Single and Combined Substitutions in a Minibinder Against Ribonuclease H

The target is ribonuclease H from Rhodospirillum rubrum: MSAAAGDEIKRVRVDMFTDGACSGNPGPGGWGTILRWGDTEKELWGGETPTTNNRMELMAVIRGLEALRRPVTVTIHTDSRYVHDGITGWIHGWKRNGWKTAAKKPVKNEDLWRRLDAALGTHDISWQWVRGHSGHVENERADELARRGTSEARQGKVDGQSSTIL
The starting binder is an 83-residue minibinder: QKKKKKKKKKKKLKEFLKRVYKDPEFYKQKRKYLRNNPKAKGLTAEEFLKRNEDFFVDEFRYYFPDVKDDDEAEQYYQIYLQQ
Every structure and every binding effect described here is computed, and none has been measured.

The first variant carries glutamate in place of Asp70, at the start of the binder's helix 5. Per the modelling, this substitution appears to boost binding. Asp70 comes only marginally near the target's Tyr82. Glu70 lies against the target's Thr101 and Lys108, and its side chain hydrogen-bonds to the backbone of Lys108. The likely reason is length: glutamate keeps the acid but has one more carbon with which to reach the target. Glu70 is carried forward, and this design becomes the current lead.

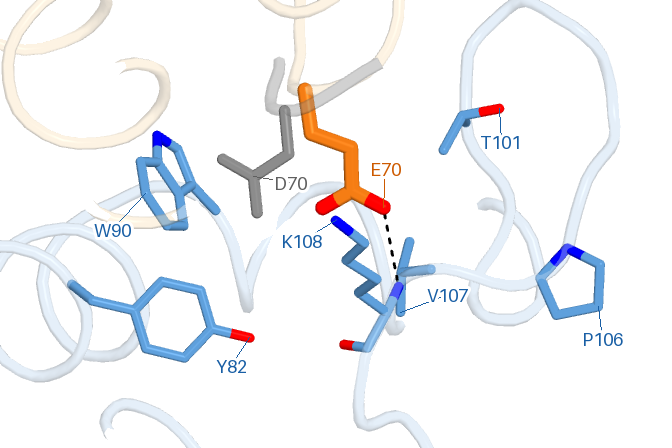
Glutamate in place of Asp70, with the old side chain in gray, the new one in orange and the target's Tyr82, Trp90, Thr101, Pro106, Val107 and Lys108 in blue. Dashes in these pictures mark polar contacts in a single prediction; only those that persist from model to model count as bonds in the text.

The next variant has two substitutions in helix 4 of the binder: serine in place of Asp54 and threonine in place of Tyr62. Introduced into this binder together, they are predicted to be a large setback for binding. In the current lead, Asp54 sits near the target's Asn25, Thr52, Asn54 and Lys108, while Tyr62 rests against Arg81 and Trp129. The model gives the variant no reliable placement on the target, so its new contacts cannot be read. Serine removes a negative charge and threonine an aromatic ring; either loss could contribute, and the pair cannot separate them. The current lead stays as it was.

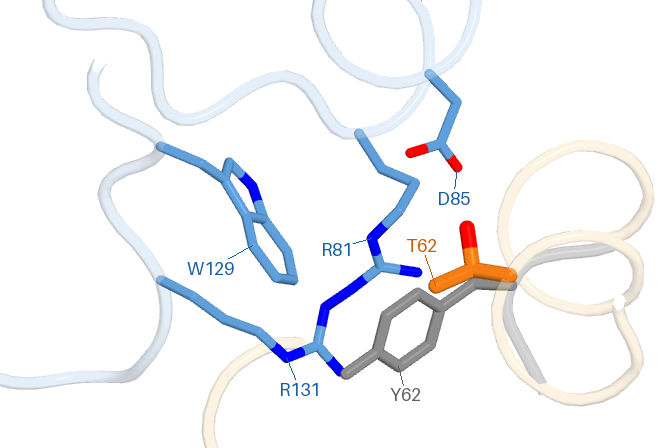
Threonine in place of Tyr62, laid onto the earlier design's placement, with the target's Arg81, Asp85, Trp129 and Arg131.

Another variant has aspartate in place of Glu25, in helix 2 of the binder. In the presence of this substitution, binding to the target is predicted to be enhanced. Glu25 lies against the target's Arg131 and hydrogen-bonds through its side chain to the backbone of Gly132. Asp25 keeps both contacts and adds salt bridges with Arg81 and Arg131. Elsewhere, the binder's Asn37 gains a hydrogen bond to Ser23, while its Lys32 loses one to the backbone of Gly20. The gain probably reflects the added pairing of a negative side chain with two positive ones. Asp25 is kept in the new current lead.

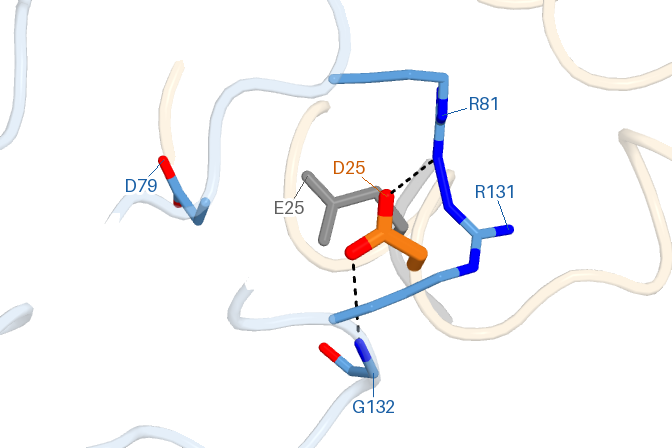
Aspartate in place of Glu25, with the target's Asp79, Arg81, Arg131 and Gly132.

Now comes asparagine in place of Asp58, in helix 4 of the binder. Per the modelling, this substitution appears to be neutral for binding. Both side chains hydrogen-bond to the target's Asn54 and rest against Tyr82. Some contacts weaken elsewhere: Asp25 no longer lies against Arg131, and Asn36 and Asn37 each lose a hydrogen bond to Ser23. The even result suggests that the negative charge at position 58 matters little, since a polar side chain of similar size makes the same local contacts. The current lead keeps Asp58.

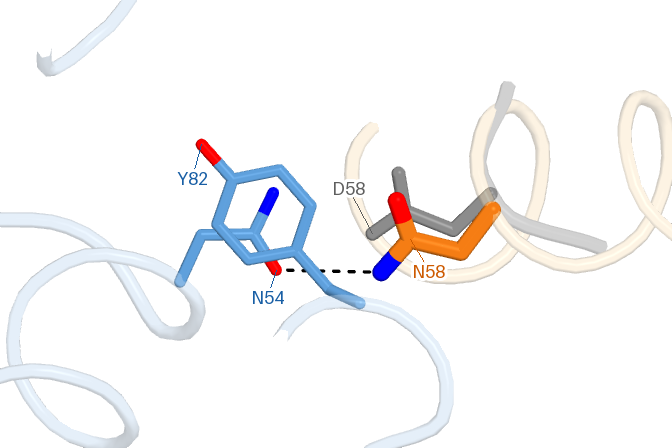
Asparagine in place of Asp58, with the target's Asn54 and Tyr82.

The following variant pairs aspartate in place of Asn36, in helix 2, with glycine in place of Asp71, in helix 5. Introduced into this binder together, these substitutions are predicted to be a large setback for binding. Asn36 touches the target's Cys22 and Arg147, and its backbone hydrogen-bonds to Ser23; Asp36 only rests against Ser23. Asp71 hydrogen-bonds to Thr101 and forms a salt bridge with Lys105, whereas Gly71 makes no steady contact. Further losses occur at the binder's Asp25, Lys28 and Tyr62. Glycine has no side chain with which to replace aspartate's contacts, a plausible part of the problem, but the two effects are not isolated. Neither substitution is carried forward.

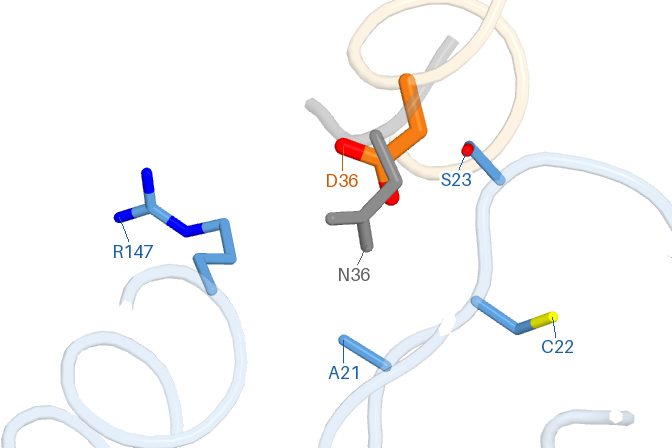
Aspartate in place of Asn36, with the target's Ala21, Cys22, Ser23 and Arg147.

A triple variant has serine in place of Pro24, in helix 2, phenylalanine in place of Tyr63, in helix 4, and alanine in place of Glu70, in helix 5. In the presence of all three, binding to the target is predicted to be greatly diminished. Beforehand, Pro24 rests against the target's His133, Tyr63 is only loosely near Arg131, and Glu70 contacts Thr101 and Lys108. The variant has no dependable modelled placement, so its contacts cannot be compared. Alanine is too small and nonpolar to replace Glu70's hydrogen bond, which may contribute, although the other changes share any blame. The current lead is unchanged.

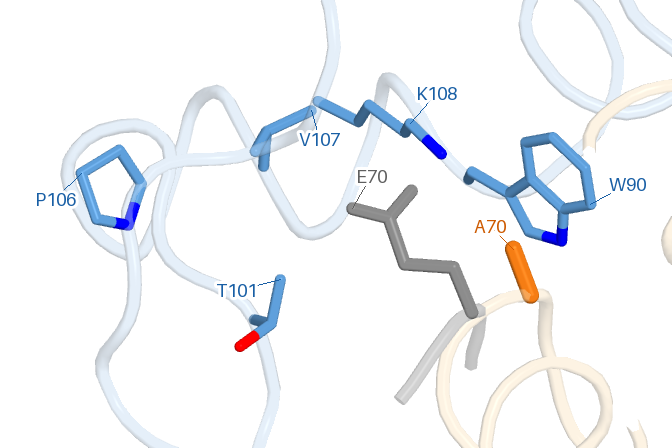
Alanine in place of Glu70, with the target's Trp90, Thr101, Pro106, Val107 and Lys108.

The next variant has glutamine in place of Tyr62, in helix 4. Per the modelling, this substitution appears to compromise binding severely. Tyr62 lies against the target's Arg81, Trp129 and Arg131 and hydrogen-bonds to Arg131; Gln62 keeps only the contact with Arg81. Asn37 loses its hydrogen bond to Ser23, and the salt bridge to Lys108 passes from Asp54 to the binder's Glu53. Glutamine is polar but has no aromatic ring, and that loss may explain the weaker contact with this surface. The current lead retains Tyr62.

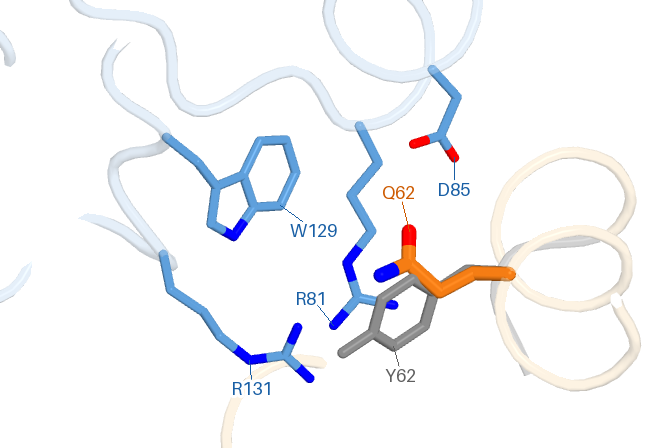
Glutamine in place of Tyr62, with the target's Arg81, Asp85, Trp129 and Arg131.

Next is lysine in place of Asp54, in helix 4. Introduced into this binder, this substitution is predicted to be a large setback for binding. Asp54 forms a salt bridge with the target's Lys108. For the lysine variant, the model finds no trustworthy placement and hence no contacts to compare. Charge offers a likely reason: an attractive pairing with Lys108 is replaced by a side chain of the same sign. Asp54 stays in the current lead.

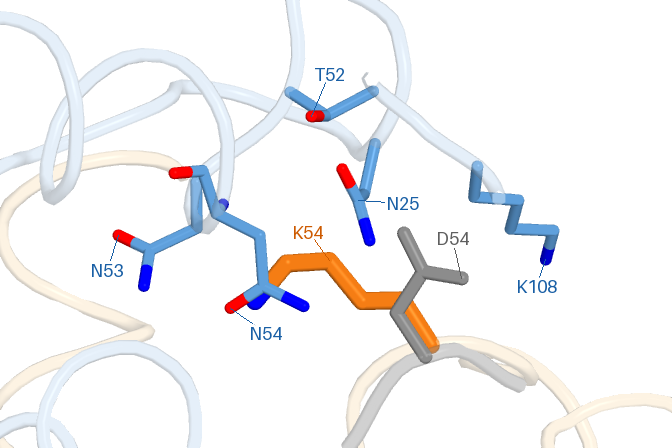
Lysine in place of Asp54, laid onto the earlier design's placement, with the target's Asn25, Thr52, Asn53, Asn54 and Lys108.

Another variant has isoleucine in place of Asp69, in the loop just before helix 5. In the presence of this substitution, binding to the target is predicted to be greatly diminished. The side chain of Asp69 hydrogen-bonds to the backbone of the target's Ala102. The isoleucine variant yields no reliable modelled interface. Isoleucine's side chain is purely hydrocarbon and cannot form that hydrogen bond, which is a probable reason for the loss. The current lead keeps Asp69.

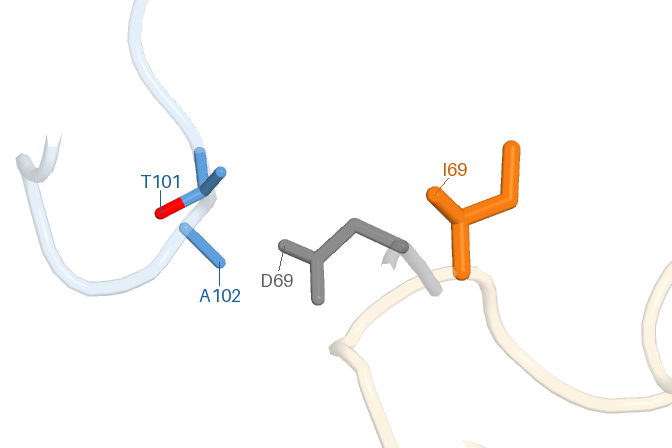
Isoleucine in place of Asp69, laid onto the earlier design's placement, with the target's Thr101 and Ala102.

Position 62 is changed again, this time with histidine in place of Tyr62. Per the modelling, this substitution appears to boost binding. Tyr62 contacts the target's Arg81, Trp129 and Arg131, with a hydrogen bond to Arg131. His62 still rests against Arg81 but turns to Asp85, which it both touches and hydrogen-bonds. The binder's Asp23 loses its salt bridge with Arg131. Histidine combines an aromatic ring with polar nitrogens, which may suit a site flanked by Arg81 and Asp85. His62 is carried forward in the new current lead.

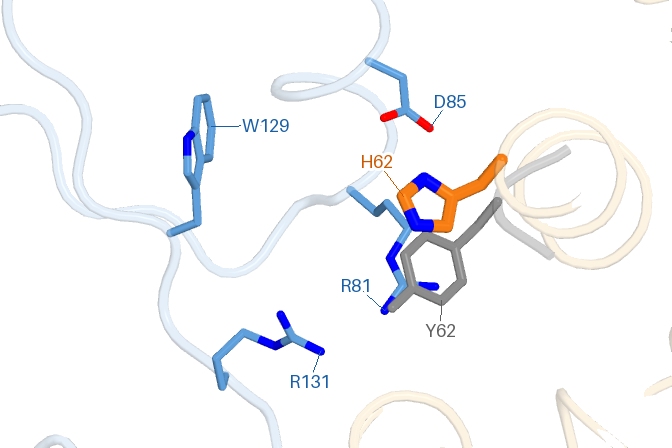
Histidine in place of Tyr62, with the target's Arg81, Asp85, Trp129 and Arg131.

The following variant combines phenylalanine in place of Arg61, in helix 4, with tyrosine in place of Glu70, in helix 5. Introduced into this binder together, they are predicted to be a large setback for binding. Phe61 still rests against the target's Trp90, as Arg61 does. Tyr70 lies against Tyr82, Trp90 and Lys108, but Glu70's contact with Thr101 and its hydrogen bond to the backbone of Lys108 are gone. His62 loses Asp85 and gains a hydrogen bond to Arg81, while Asp71 loses its salt bridge with Lys105. The added aromatic contacts seem not to make up for the lost polar ones, though the two substitutions cannot be judged separately. The current lead stands.

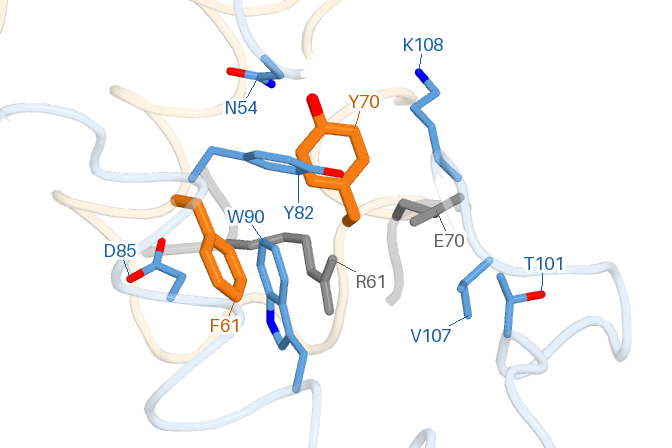
Phenylalanine in place of Arg61 and tyrosine in place of Glu70, with the target's Asn54, Tyr82, Asp85, Trp90, Thr101, Val107 and Lys108.

Now helix 4 receives glutamate in place of Asp54 and asparagine in place of Asp58. In the presence of both, binding to the target is predicted to be enhanced. Asp54 has a salt bridge with the target's Lys108. Glu54 gives that up but hydrogen-bonds to Asn25, Thr52 and Asn54 and to the backbone of Asn53 and Asn54. Asn58 repeats Asp58's contacts with Asn54 and Tyr82. Because asparagine at position 58 was about neutral alone in an earlier lead, the longer acid at position 54 is the likelier source of the gain, though the pair could also act together. Both substitutions enter the new current lead.

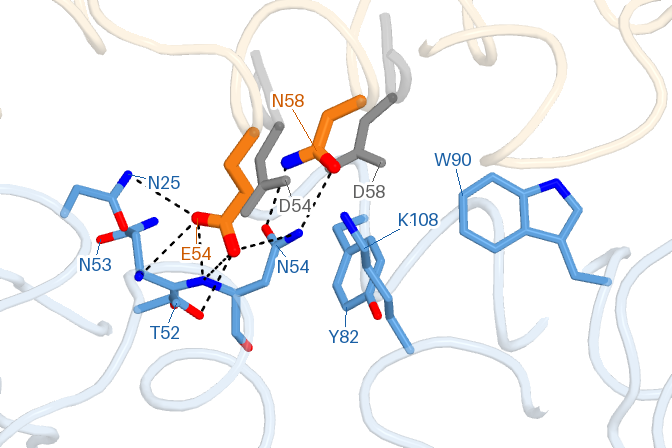
Glutamate in place of Asp54 and asparagine in place of Asp58, with the target's Asn25, Thr52, Asn53, Asn54, Tyr82, Trp90 and Lys108.

The next variant has alanine in place of Phe60, in helix 4. Per the modelling, this substitution appears to compromise binding. Neither side chain has a steady contact with the target. Elsewhere, His62 gains a hydrogen bond to Arg81 and Asp71 no longer rests against Thr101. These small shifts do not clearly explain the result; one possibility is that the large hydrophobic Phe60 helps to support the binder's own fold. Phe60 remains in the current lead.

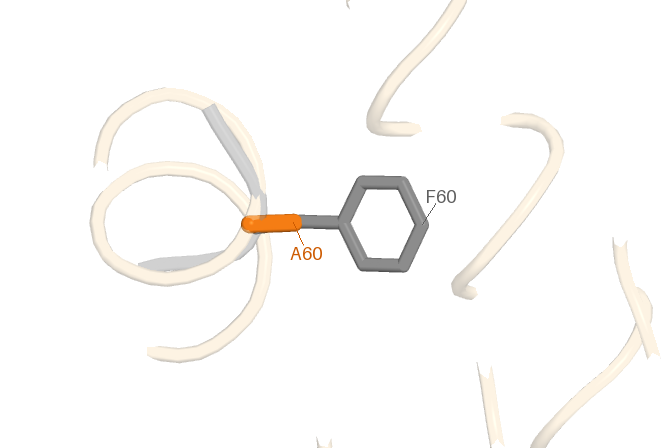
Alanine in place of Phe60, where no target residue is close enough to be drawn.

Another triple variant has glutamine in place of Asn36, in helix 2, aspartate in place of Glu54, in helix 4, and leucine in place of Glu70, in helix 5. Introduced into this binder together, they are predicted to be a large setback for binding. In the current lead, Asn36 contacts the target's Arg147 and Ser23, Glu54 holds its group of hydrogen bonds around Asn54, and Glu70 touches Thr101, Val107 and Lys108. No dependable placement emerges for the variant. Leucine cannot replace Glu70's hydrogen bond to the backbone of Lys108, which may contribute, but the three effects remain entangled. None of the substitutions is kept.

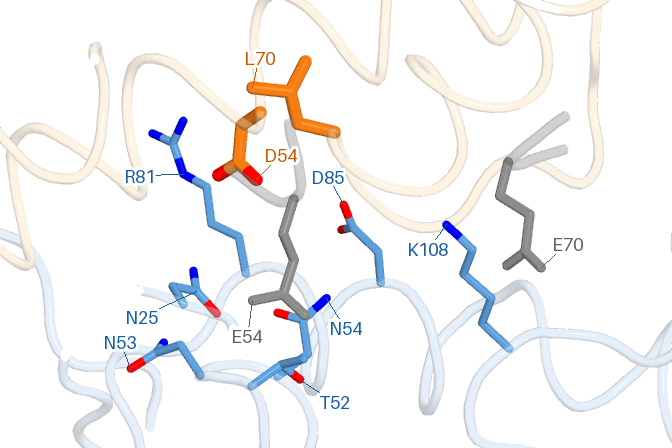
Aspartate in place of Glu54 and leucine in place of Glu70, laid onto the earlier design's placement, with the target's Asn25, Thr52, Asn53, Asn54, Arg81, Asp85 and Lys108.

The following variant has valine in place of Ile79, in helix 5. In the presence of this substitution, binding to the target is predicted to be essentially unaffected. Neither side chain steadily touches the target, though the binder's Arg35 gains a salt bridge with Glu140. Valine is only slightly smaller than isoleucine and equally hydrophobic, which fits the small effect. The current lead keeps Ile79.

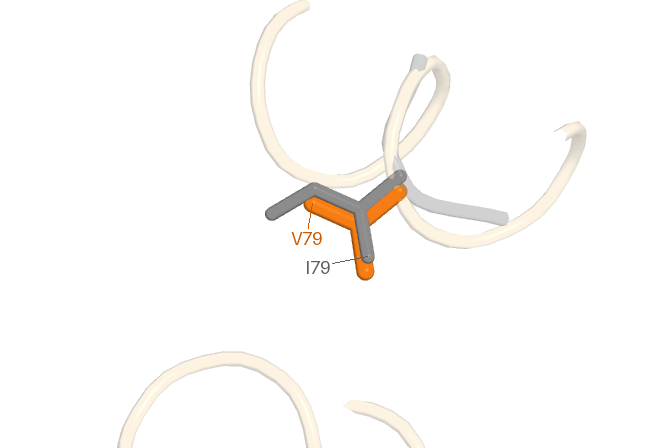
Valine in place of Ile79, where no target residue is close enough to be drawn.

Next is valine in place of Phe26, in helix 2. Per the modelling, this substitution appears to compromise binding severely. Neither residue has a steady contact with the target. At a distance, His62 no longer rests against Asp85, nor Asp69 against Thr101, while Asn36 gains contact with Cys22. The contacts alone do not account for so large an effect; losing a bulky aromatic side chain may disturb the binder's own packing. Phe26 stays.

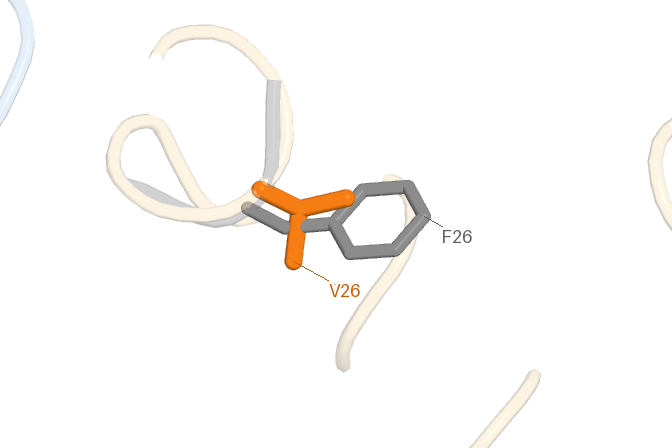
Valine in place of Phe26, where no target residue is close enough to be drawn.

Another helix 2 variant has lysine in place of Gln29. Introduced into this binder, this substitution is predicted to be a neutral change for binding. Gln29 is only marginally near the target's Asp79. Lys29 hydrogen-bonds to the backbone of Asp79 but also brings its positive charge close to Arg81. His62 gains a hydrogen bond to Arg81, and Lys32 loses its salt bridge with Glu57. The new hydrogen bond may be offset by repulsion from Arg81. The current lead keeps Gln29.

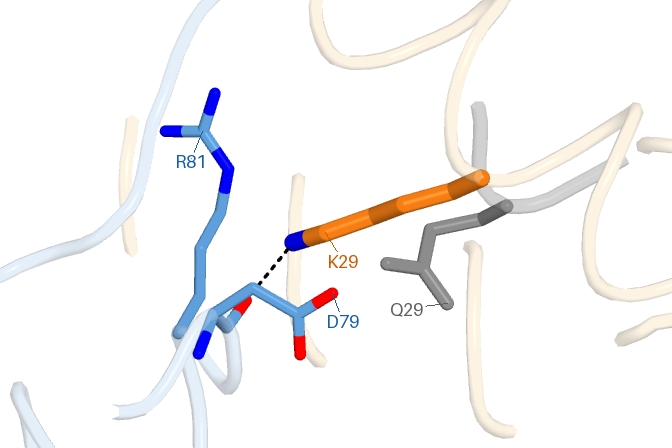
Lysine in place of Gln29, with the target's Asp79 and Arg81.

Now three substitutions come together: lysine in place of Arg35 and serine in place of Asn36, both in helix 2, and asparagine in place of Glu59, in helix 4. In the presence of all three, binding to the target is predicted to be enhanced. Lys35 keeps Arg35's salt bridge with Asp143 and its contact with Arg147, despite the like charge. Ser36 loses contact with Arg147 but retains the backbone hydrogen bond to Ser23. Asn59 exchanges Glu59's salt bridge with Arg81 for a hydrogen bond. The binder's Lys28 also gains a hydrogen bond to Asn139. These mixed changes do not show which substitution helps, and no credit can be assigned individually. All three are carried forward.

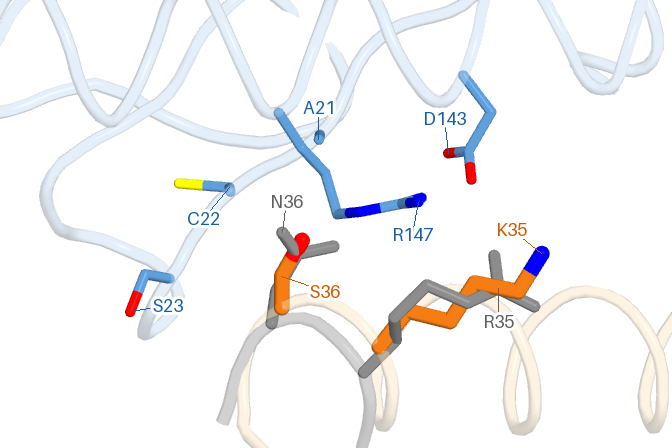
Lysine in place of Arg35 and serine in place of Asn36, with the target's Ala21, Cys22, Ser23, Asp143 and Arg147.

This last variant is the overall best, with predicted binding far better than that of the starting binder. It carries Asp25, Lys35, Ser36, Glu54, Asn58, Asn59, His62 and Glu70.

Its full sequence is: QKKKKKKKKKKKLKEFLKRVYKDPDFYKQKRKYLKSNPKAKGLTAEEFLKRNEEFFVNNFRHYFPDVKDEDEAEQYYQIYLQQ

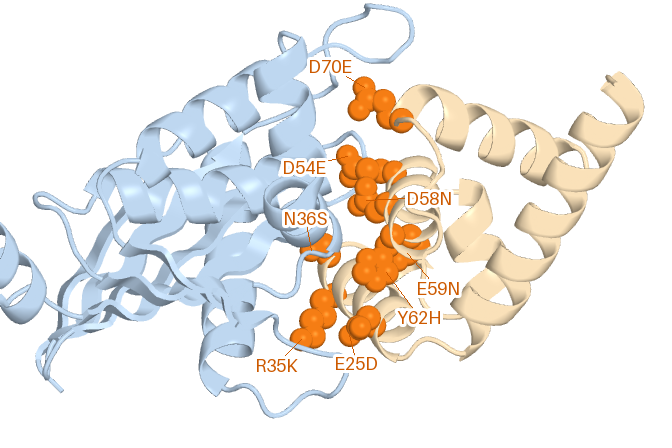
The whole final complex, with the target in pale blue, the binder in pale orange and the side chains that differ from the start as orange spheres.

Taken together, the predictions favor a binder that matches the target's charges and polar groups. At position 25, they favor a short acid facing Arg81 and Arg131. At position 54 they favor an acid, probably glutamate, to hydrogen-bond around Asn53 and Asn54; lysine there is strongly disfavored. At position 62, histidine is the best side chain tried, touching Arg81 and Asp85, while glutamine does poorly.

At the other end of the interface, glutamate at position 70 reaches Thr101 and Lys108. Alanine, tyrosine and leucine appear there only in variants predicted to be much worse, always alongside other changes, so the case against each is suggestive. Asp69 is best kept for the backbone of Ala102, and Asp71 probably for Thr101 and Lys105, although its replacement was tried only in a pair.

In helix 2, Lys32 forms salt bridges with Asp19, Glu57 and Asp79, and a positive side chain at position 35 pairs with Asp143. Position 32 was never varied, so its importance is inferred from contacts alone. Serine is acceptable at position 36 in the best design, but its separate effect is unknown.

Away from the target, the predictions favor keeping Phe26 and Phe60 large, while positions 29 and 79 tolerate the modest changes tried. The main things to avoid are a positive charge facing Lys108, a hydrocarbon side chain where Asp69 meets the backbone, and the trimming of bulky residues merely because they do not touch the target.